Designing a nanobody against a TonB C-terminal domain-containing protein

How does a binder hold a surface where greasy side chains lie among charged and polar ones? It must cover the former without leaving the latter short of partners. That is the problem at this helix-and-loop site on a TonB C-terminal domain-containing protein from the Bacteroidota/Chlorobiota group.

The target: MNKMKYLLVIISLLFTVQLSAQQKVLLDQVEDIERMAAQEFKVAMSEPEGSLYLFGQENNIEGIYTFKISIGEKNKVTSVFVIERKGGDIPMQNKVKDAIKDFKFDSFKVPKGKHYNIKYSFQF

The starting nanobody: QVKLQESGGGLVQPGESLTLSCAVSVRLDNLLILGWYRQAPGKQREMVASIYVNGITFYLDSVKGRFTVSRDNTKNTVKLQMNSLKPEDTAIYYCNARGFPGRSRYDYWGQGTQVTVSS

Backbone model:
């Protein structure tokens, strides 16, 4: 049995798990929350593996959707309000709203009992 | 209670580089956000670069690809590497730190260090 090979695999797995379990930072200023949320949305919209990119491809989403997004406790989107739509159609808009409503943030958390409104434009 | 001291500013030619350093009087892990702001004459102070305790960084659009913020938790220092400097980067640069919510004062500022890029 190659003990060194298994040890290296175990160390690599532990290192990967450690990176995946990054501590969420508590943010209480809307500017910080908007920056962190925007970064997560950007990653999610990125080719080829971003979750929102794949959602857009699977559902043939077109257009640019600008939302006011409320973020509350448990790092959840609590509401999505349409500010503007360019292109696409209402059925596509509804699918995008539902996808954003289900989005869960990994990098930060907000104080209990607080809601924060941010703005983001999703370009599909 | 949190003291910040900048160094490394100066006068340089366009295209040259500078490294700013900020000595921080407490462990960096006790702070939520560390970063750099700048203010040119007649302009509002603007965020240049920030680094959060979880390692995530943000940059002003006009400096992306040219500036890099970093921290050294062992030395309690925050650095700003500024490459390909332009006359429009001329400003007083301030080290900034923000404490965690509910525990301390929110913002701490250094006194600033002048960076001048000749036109």
């Amino acid at each position: 049995m190659n003990k060194m090979k298994y040890l290296l695999v175990i160390i690599s797995l532990l290192f990967t798990v450690q990176l995946s379990a990054q501590q969420k930072v508590l943010l209480d200023q809307v500017e910080d929350i908007e920056r962190m949320a925007a970064q997560e949305f950007k990653v999610a919209m990125s080719e080829p593996e971003g979750s929102l990119y794949l959602f857009g491809q699977e559902n043939n989403i077109e257009g640019i959707y600008t939302f006011k997004i409320s973020i509350g406790e448990k790092n959840k989107v609590t509401s999505v309000f349409v500010i503007e739509r360019k292109g696409g159609d209402i059925p596509m808009q509804n699918k995008v709203k539902d996808a954003i409503k289900d989005f869960k943030f990994d990098s930060f958390k907000v104080p209990k009992g607080k809601h924060y409104n941010i703005k983001y434009s999703f370009q599909f | 209670q949190v003291k910040l001291q900048e160094s490394g500013g100066g006068l340089v030619q366009p295209g040259e580089s500078l490294t700013l350093s900020c000595a921080v009087s407490v462990r960096l892990d006790n702070l939520l956000i560390l970063g750099w702001y700048r203010q040119a004459p007649g302009k509002q102070r603007e965020m240049v670069a920030s680094i959060y305790v979880n390692g995530i960084t943000f940059y002003l659009d006009s400096v992306k690809g040219r500036f890099t913020v970093s921290r050294d938790n062992t030395k309690n220092t925050v650095k700003l590497q500024m490459n390909s400097l332009k006359p429009e980067d001329t400003a007083i640069y301030y080290c900034n730190a923000r404490g965690f919510p509910g525990r301390s004062r929110y913002d701490y500022w250094g006194q600033g260090t002048q960076v001048t890029v000749s036109s």

Numbering runs sequentially along each chain, without an antibody scheme. Every structure and every effect on binding here is computed, not measured.

Q: In the nanobody, do phenylalanine in place of Leu32, lysine in place of Tyr52, leucine in place of Asn54 and methionine in place of Phe58 together do anything to binding?

A: Yes, they greatly weaken predicted binding. Originally, Leu32 in CDR1 covers target Val25 and Leu27. In CDR2, Tyr52 hydrogen-bonds to target Asp32, Asn54 bonds to the backbone of target Ser107, and Phe58 lies against the helix. The variant cannot be placed reliably, and no single mutation can be blamed.

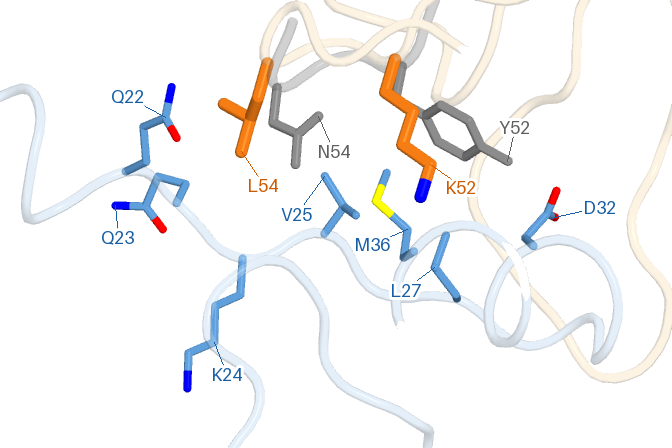
Lysine in place of Tyr52 and leucine in place of Asn54, overlaid on the earlier pose near target Val25 and Asp32, with old side chains gray, new ones orange and target residues blue. Only one of the repeated predictions is pictured each time, with dashes for its possible hydrogen bonds; the description keeps to bonds found in a majority of the models.

Q: Your verdict on glycine in place of Tyr52: tighter, looser or the same?

A: Much looser, by prediction. Glycine removes both the ring against target Leu27 and Met36 and the hydrogen bond to target Asp32. No convincing complex emerges, suggesting that the tyrosine is an anchor.

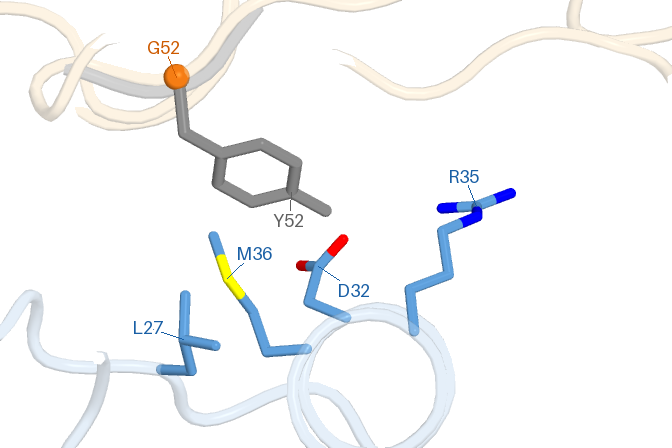
Glycine in place of Tyr52, overlaid on the earlier pose near target Leu27, Asp32 and Met36.

Q: Is the variant with alanine in place of Ile33 worse than the best design so far, still the starting one?

A: No, it is predicted to bind better, and we keep it. This CDR1 isoleucine only grazes target Asp32, and alanine makes no lasting contact. In CDR3, however, Arg98 gains a salt bridge to target Glu31 and Tyr106 meets target Gln29, while CDR2 loses some packing against target Val25 and Leu27. Perhaps the smaller residue lets the loops resettle.

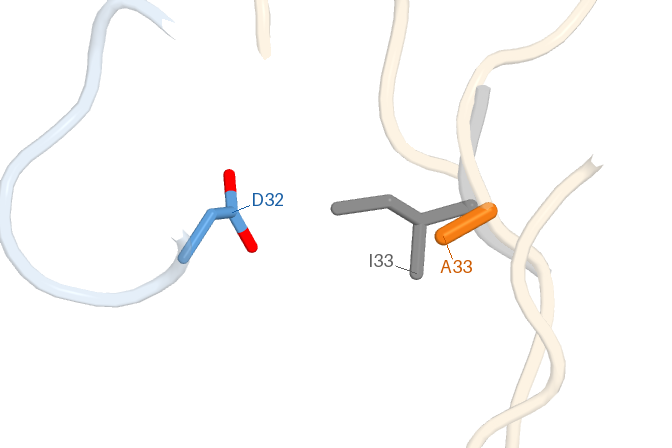
Alanine in place of Ile33, beside target Asp32.

Q: Does phenylalanine in place of Tyr106 affect binding at all?

A: Yes, it weakens modelled binding. Tyrosine rests on target Gln29 and can hydrogen-bond to target Asp32. Phenylalanine keeps neither contact, and the binder's Arg98 loses target Glu31. In this design, the hydroxyl probably helps position the ring.

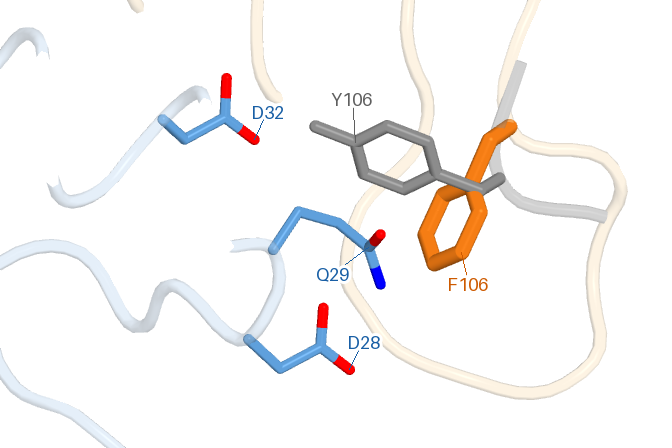
Phenylalanine in place of Tyr106, with target Asp28, Gln29 and Asp32.

Q: Tighter, looser or the same with tryptophan in place of Ile56?

A: Tighter, as computed, and it carries forward. Isoleucine at this CDR2 position reaches only target Met36, whereas tryptophan also covers target Gln39, Glu40 and Ser107. Its broad ring seems to suit this exposed stretch of helix. The binder's Val53 also regains target Val25.

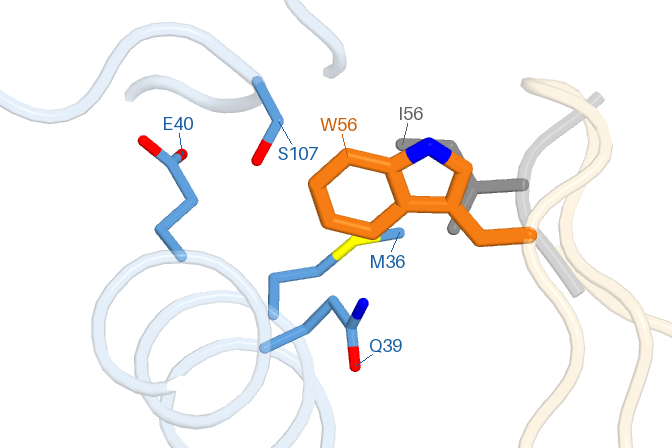
Tryptophan in place of Ile56, with target Met36, Gln39, Glu40 and Ser107.

Q: Is binding worse with tryptophan in place of Arg98?

A: Yes, far worse in the prediction. Arginine pairs with target Glu31 and Asp32. A bulky, neutral ring cannot make those salt bridges, which may be why no dependable pose appears.

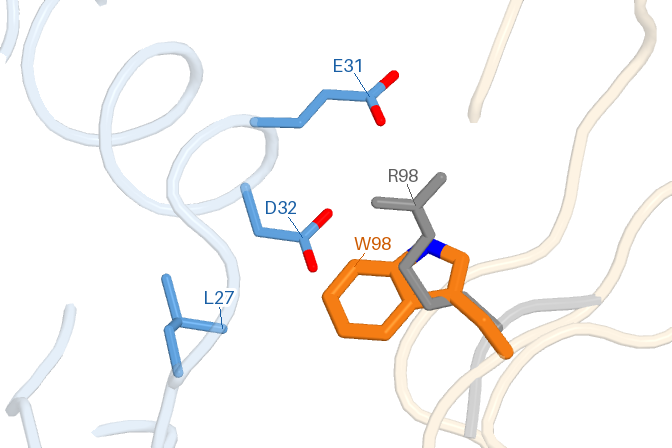
Tryptophan in place of Arg98, overlaid on the earlier pose near target Glu31 and Asp32.

Q: This round combines isoleucine in place of both Leu28 and Leu32, serine in place of Arg105 and glutamate in place of Tyr106. Does binding change?

A: Yes, predicted binding strengthens, and all four mutations stay. Where Arg105 in CDR3 has no stable partner, serine hydrogen-bonds to target Asp28 and Gln29. The binder's position 32 shifts from target Leu27 to Val25, its position 28 stays off the interface, and Glu106 gives up tyrosine's contact with target Gln29. Elsewhere in the binder, Arg98 takes up that glutamine, Tyr52 regains target Leu27 and Pro101 leaves the target loop. The new bonds plausibly help, but the credit belongs to the set.

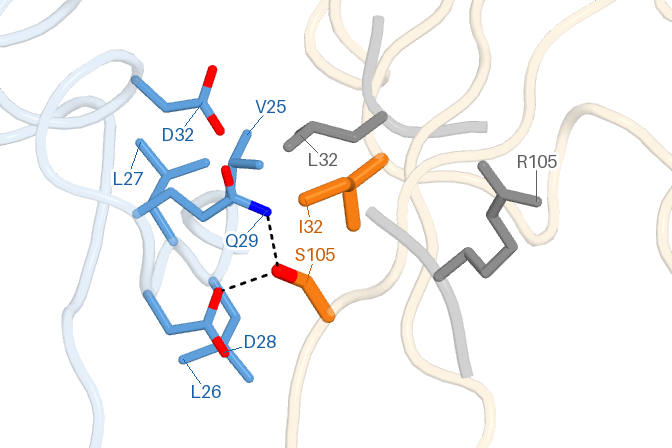
Isoleucine in place of Leu32 and serine in place of Arg105, with target Val25, Leu27, Asp28 and Gln29.

Q: What is your verdict on alanine in place of Ser105?

A: Looser, the prediction says. The backbone hydrogen bond to target Asp28 survives, but the side-chain bonds to target Asp28 and Gln29 vanish. The binder's Arg98 also loses target Gln29, and its Tyr52 loses target Leu27. Only a hydroxyl is removed, so that group appears to support a wider network.

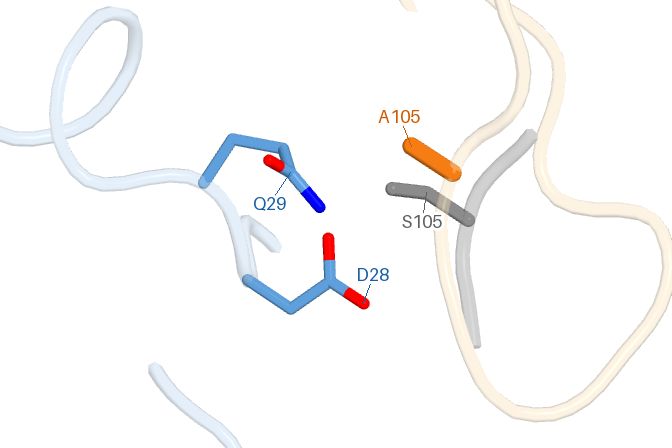
Alanine in place of Ser105, with target Asp28 and Gln29.

Q: Take threonine in place of Ile32, leucine in place of Tyr52, valine in place of Phe58 and serine in place of Arg98. Is that worse than the best design so far?

A: Yes, computed binding is far worse. The nanobody sits differently, with its Thr32 and Leu52 on target Met36 and Gln39, its Val58 on target Val43, and its Ser98 bonding to target Gln39 and Lys42. These contacts apparently cannot make up for the lost rings and salt bridge.

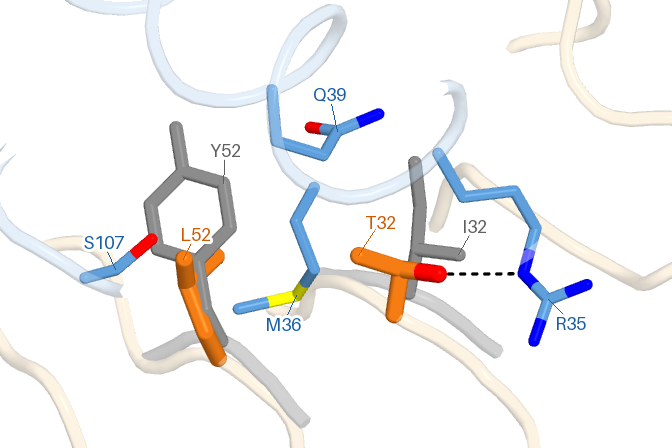
Leucine in place of Tyr52 and threonine in place of Ile32 near target Arg35, Met36 and Gln39, with the old binder overlaid on the new pose.

Q: Do glutamine in place of Asn54, histidine in place of both Trp56 and Ser105, and tyrosine in place of Arg103 make any difference?

A: Yes, they sharply weaken expected binding. The binder's His56 retains only target Met36, and its His105 merely brushes target Gln29, without serine's bonds. Its Gln54 still meets target Val25, and position 103 has little contact either way. The histidines are the likelier causes, though neither is tested alone.

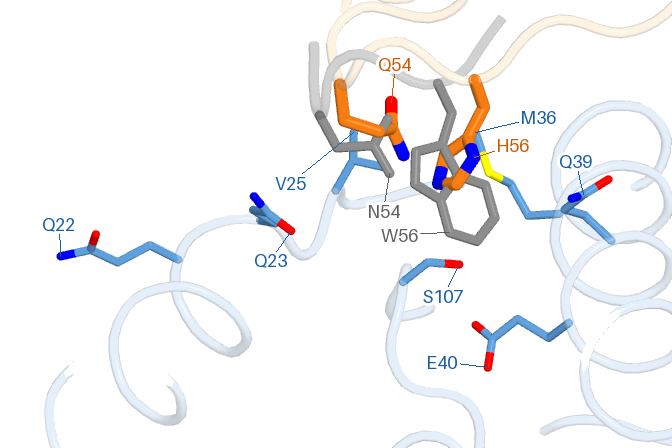
Histidine in place of Trp56 and glutamine in place of Asn54, with target Val25, Met36 and Gln39.

Q: Methionine in place of Ile32: tighter, looser or the same?

A: Much looser, as modelled. Methionine touches target Leu27 as well as Val25, and the binder's Pro101 returns to that loop. Yet its Arg98 loses target Gln29 and its packing against target Asp32. Extra greasy contact may come at the expense of a more valuable polar arrangement.

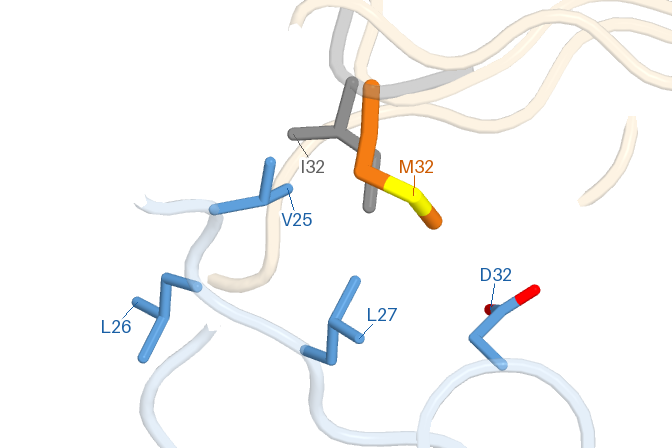
Methionine in place of Ile32, with target Val25, Leu27 and Asp32.

Q: Is the variant with aspartate in place of Ser105 a worse binder?

A: Yes, it is predicted to be far worse. Serine's hydrogen bonds give way to glancing contact with target Asp28 and Gln29, plausibly because the two aspartates repel. The binder's Ser104 picks up bonds to both, but its Arg98 loses target Gln29 and lies near the like-charged target Arg35.

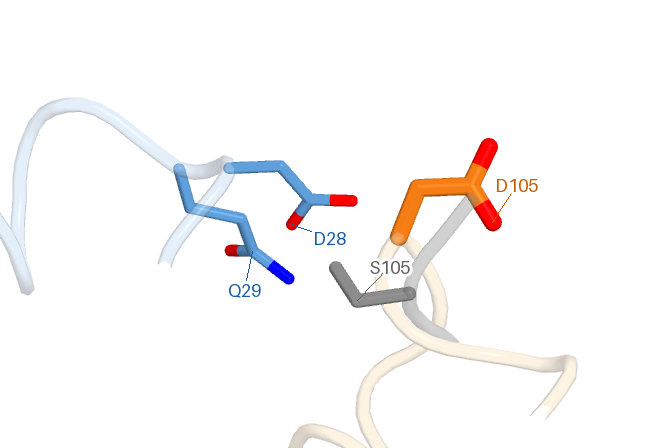
Aspartate in place of Ser105, with target Asp28 and Gln29.

Q: Does lysine in place of Ser104 do anything?

A: Yes, it weakens computed binding. Either residue at this CDR3 position only skims target Asp28, so no salt bridge forms. The binder's Ile32 loses target Val25 and its Tyr52 loses target Leu27, which the local contacts do not explain.

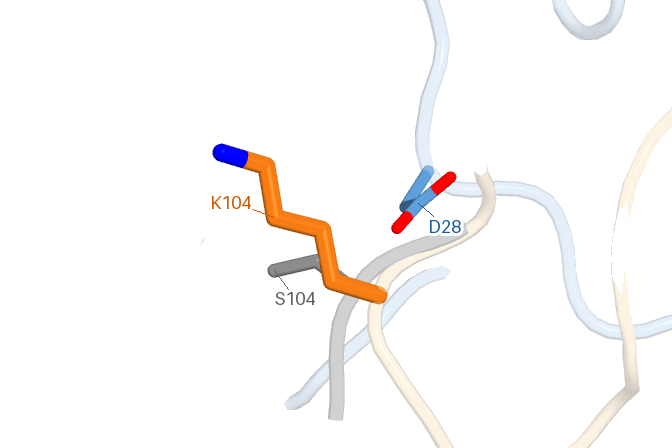
Lysine in place of Ser104, beside target Asp28.

Q: And your verdict on aspartate in place of Tyr52?

A: Far looser, by prediction. Tyrosine now lies against target Leu27, Asp32, Arg35 and Met36, hydrogen-bonding to both charged residues. Aspartate yields no trustworthy pose, probably because it lacks the ring's reach and brings negative charge toward target Asp32.

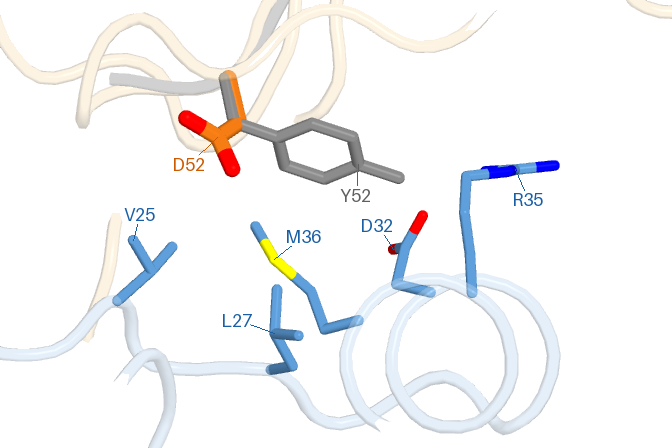
Aspartate in place of Tyr52, overlaid on the earlier pose near target Asp32, Arg35 and Met36.

Q: Is binding worse with valine in place of Tyr52, tyrosine in place of Phe100, isoleucine in place of Ser104 and asparagine in place of Ser105?

A: Yes, modelled binding is much worse. The mutations alter the CDR3 ring covering target Leu26 and Asp28 and remove the hydroxyls of the binder's Tyr52 and Ser105. No reliable complex forms in the model. Losing the tyrosine might suffice, but this round cannot separate the causes.

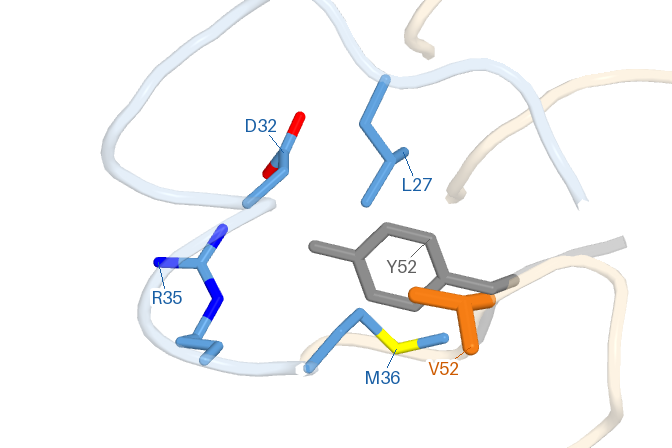
Valine in place of Tyr52, with target Leu27, Asp32, Arg35 and Met36.

The best design overall carries Ile28, Ile32, Ala33, Trp56, Ser105 and Glu106. Its interface is confidently modelled, and it is predicted to bind far better than the start.

Its sequence: QVKLQESGGGLVQPGESLTLSCAVSVRIDNLIALGWYRQAPGKQREMVASIYVNGWTFYLDSVKGRFTVSRDNTKNTVKLQMNSLKPEDTAIYYCNARGFPGRSSEDYWGQGTQVTVSS

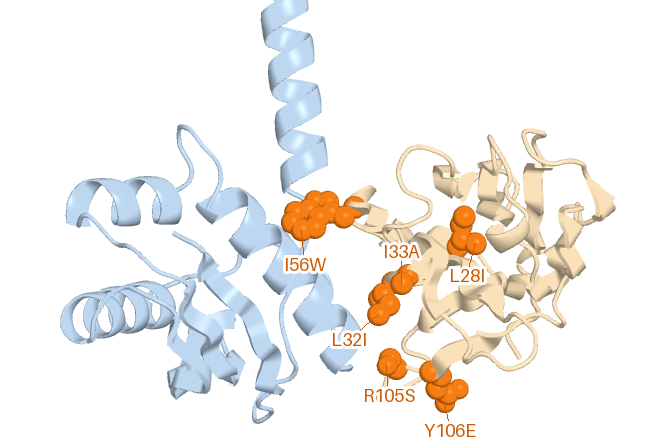
The whole final complex, target pale blue and binder pale orange, with side chains that differ from the start as orange spheres.

So what does this target want? The predictions favor aromatic CDR2 residues along its helix: Tyr52 bonding to target Asp32 and Arg35, with Trp56 and Phe58 over target Met36 and Gln39. In CDR3, they favor a positive Arg98 against target Asp32, Phe100 over target Leu26, and the small hydroxyl of Ser105 at target Asp28 and Gln29. In CDR1, they favor a small Ala33 and a branched Ile32 against target Val25. They argue against replacing the binder's Tyr52 or Arg98, and against giving it methionine at 32, lysine at 104, or alanine or an acid at 105.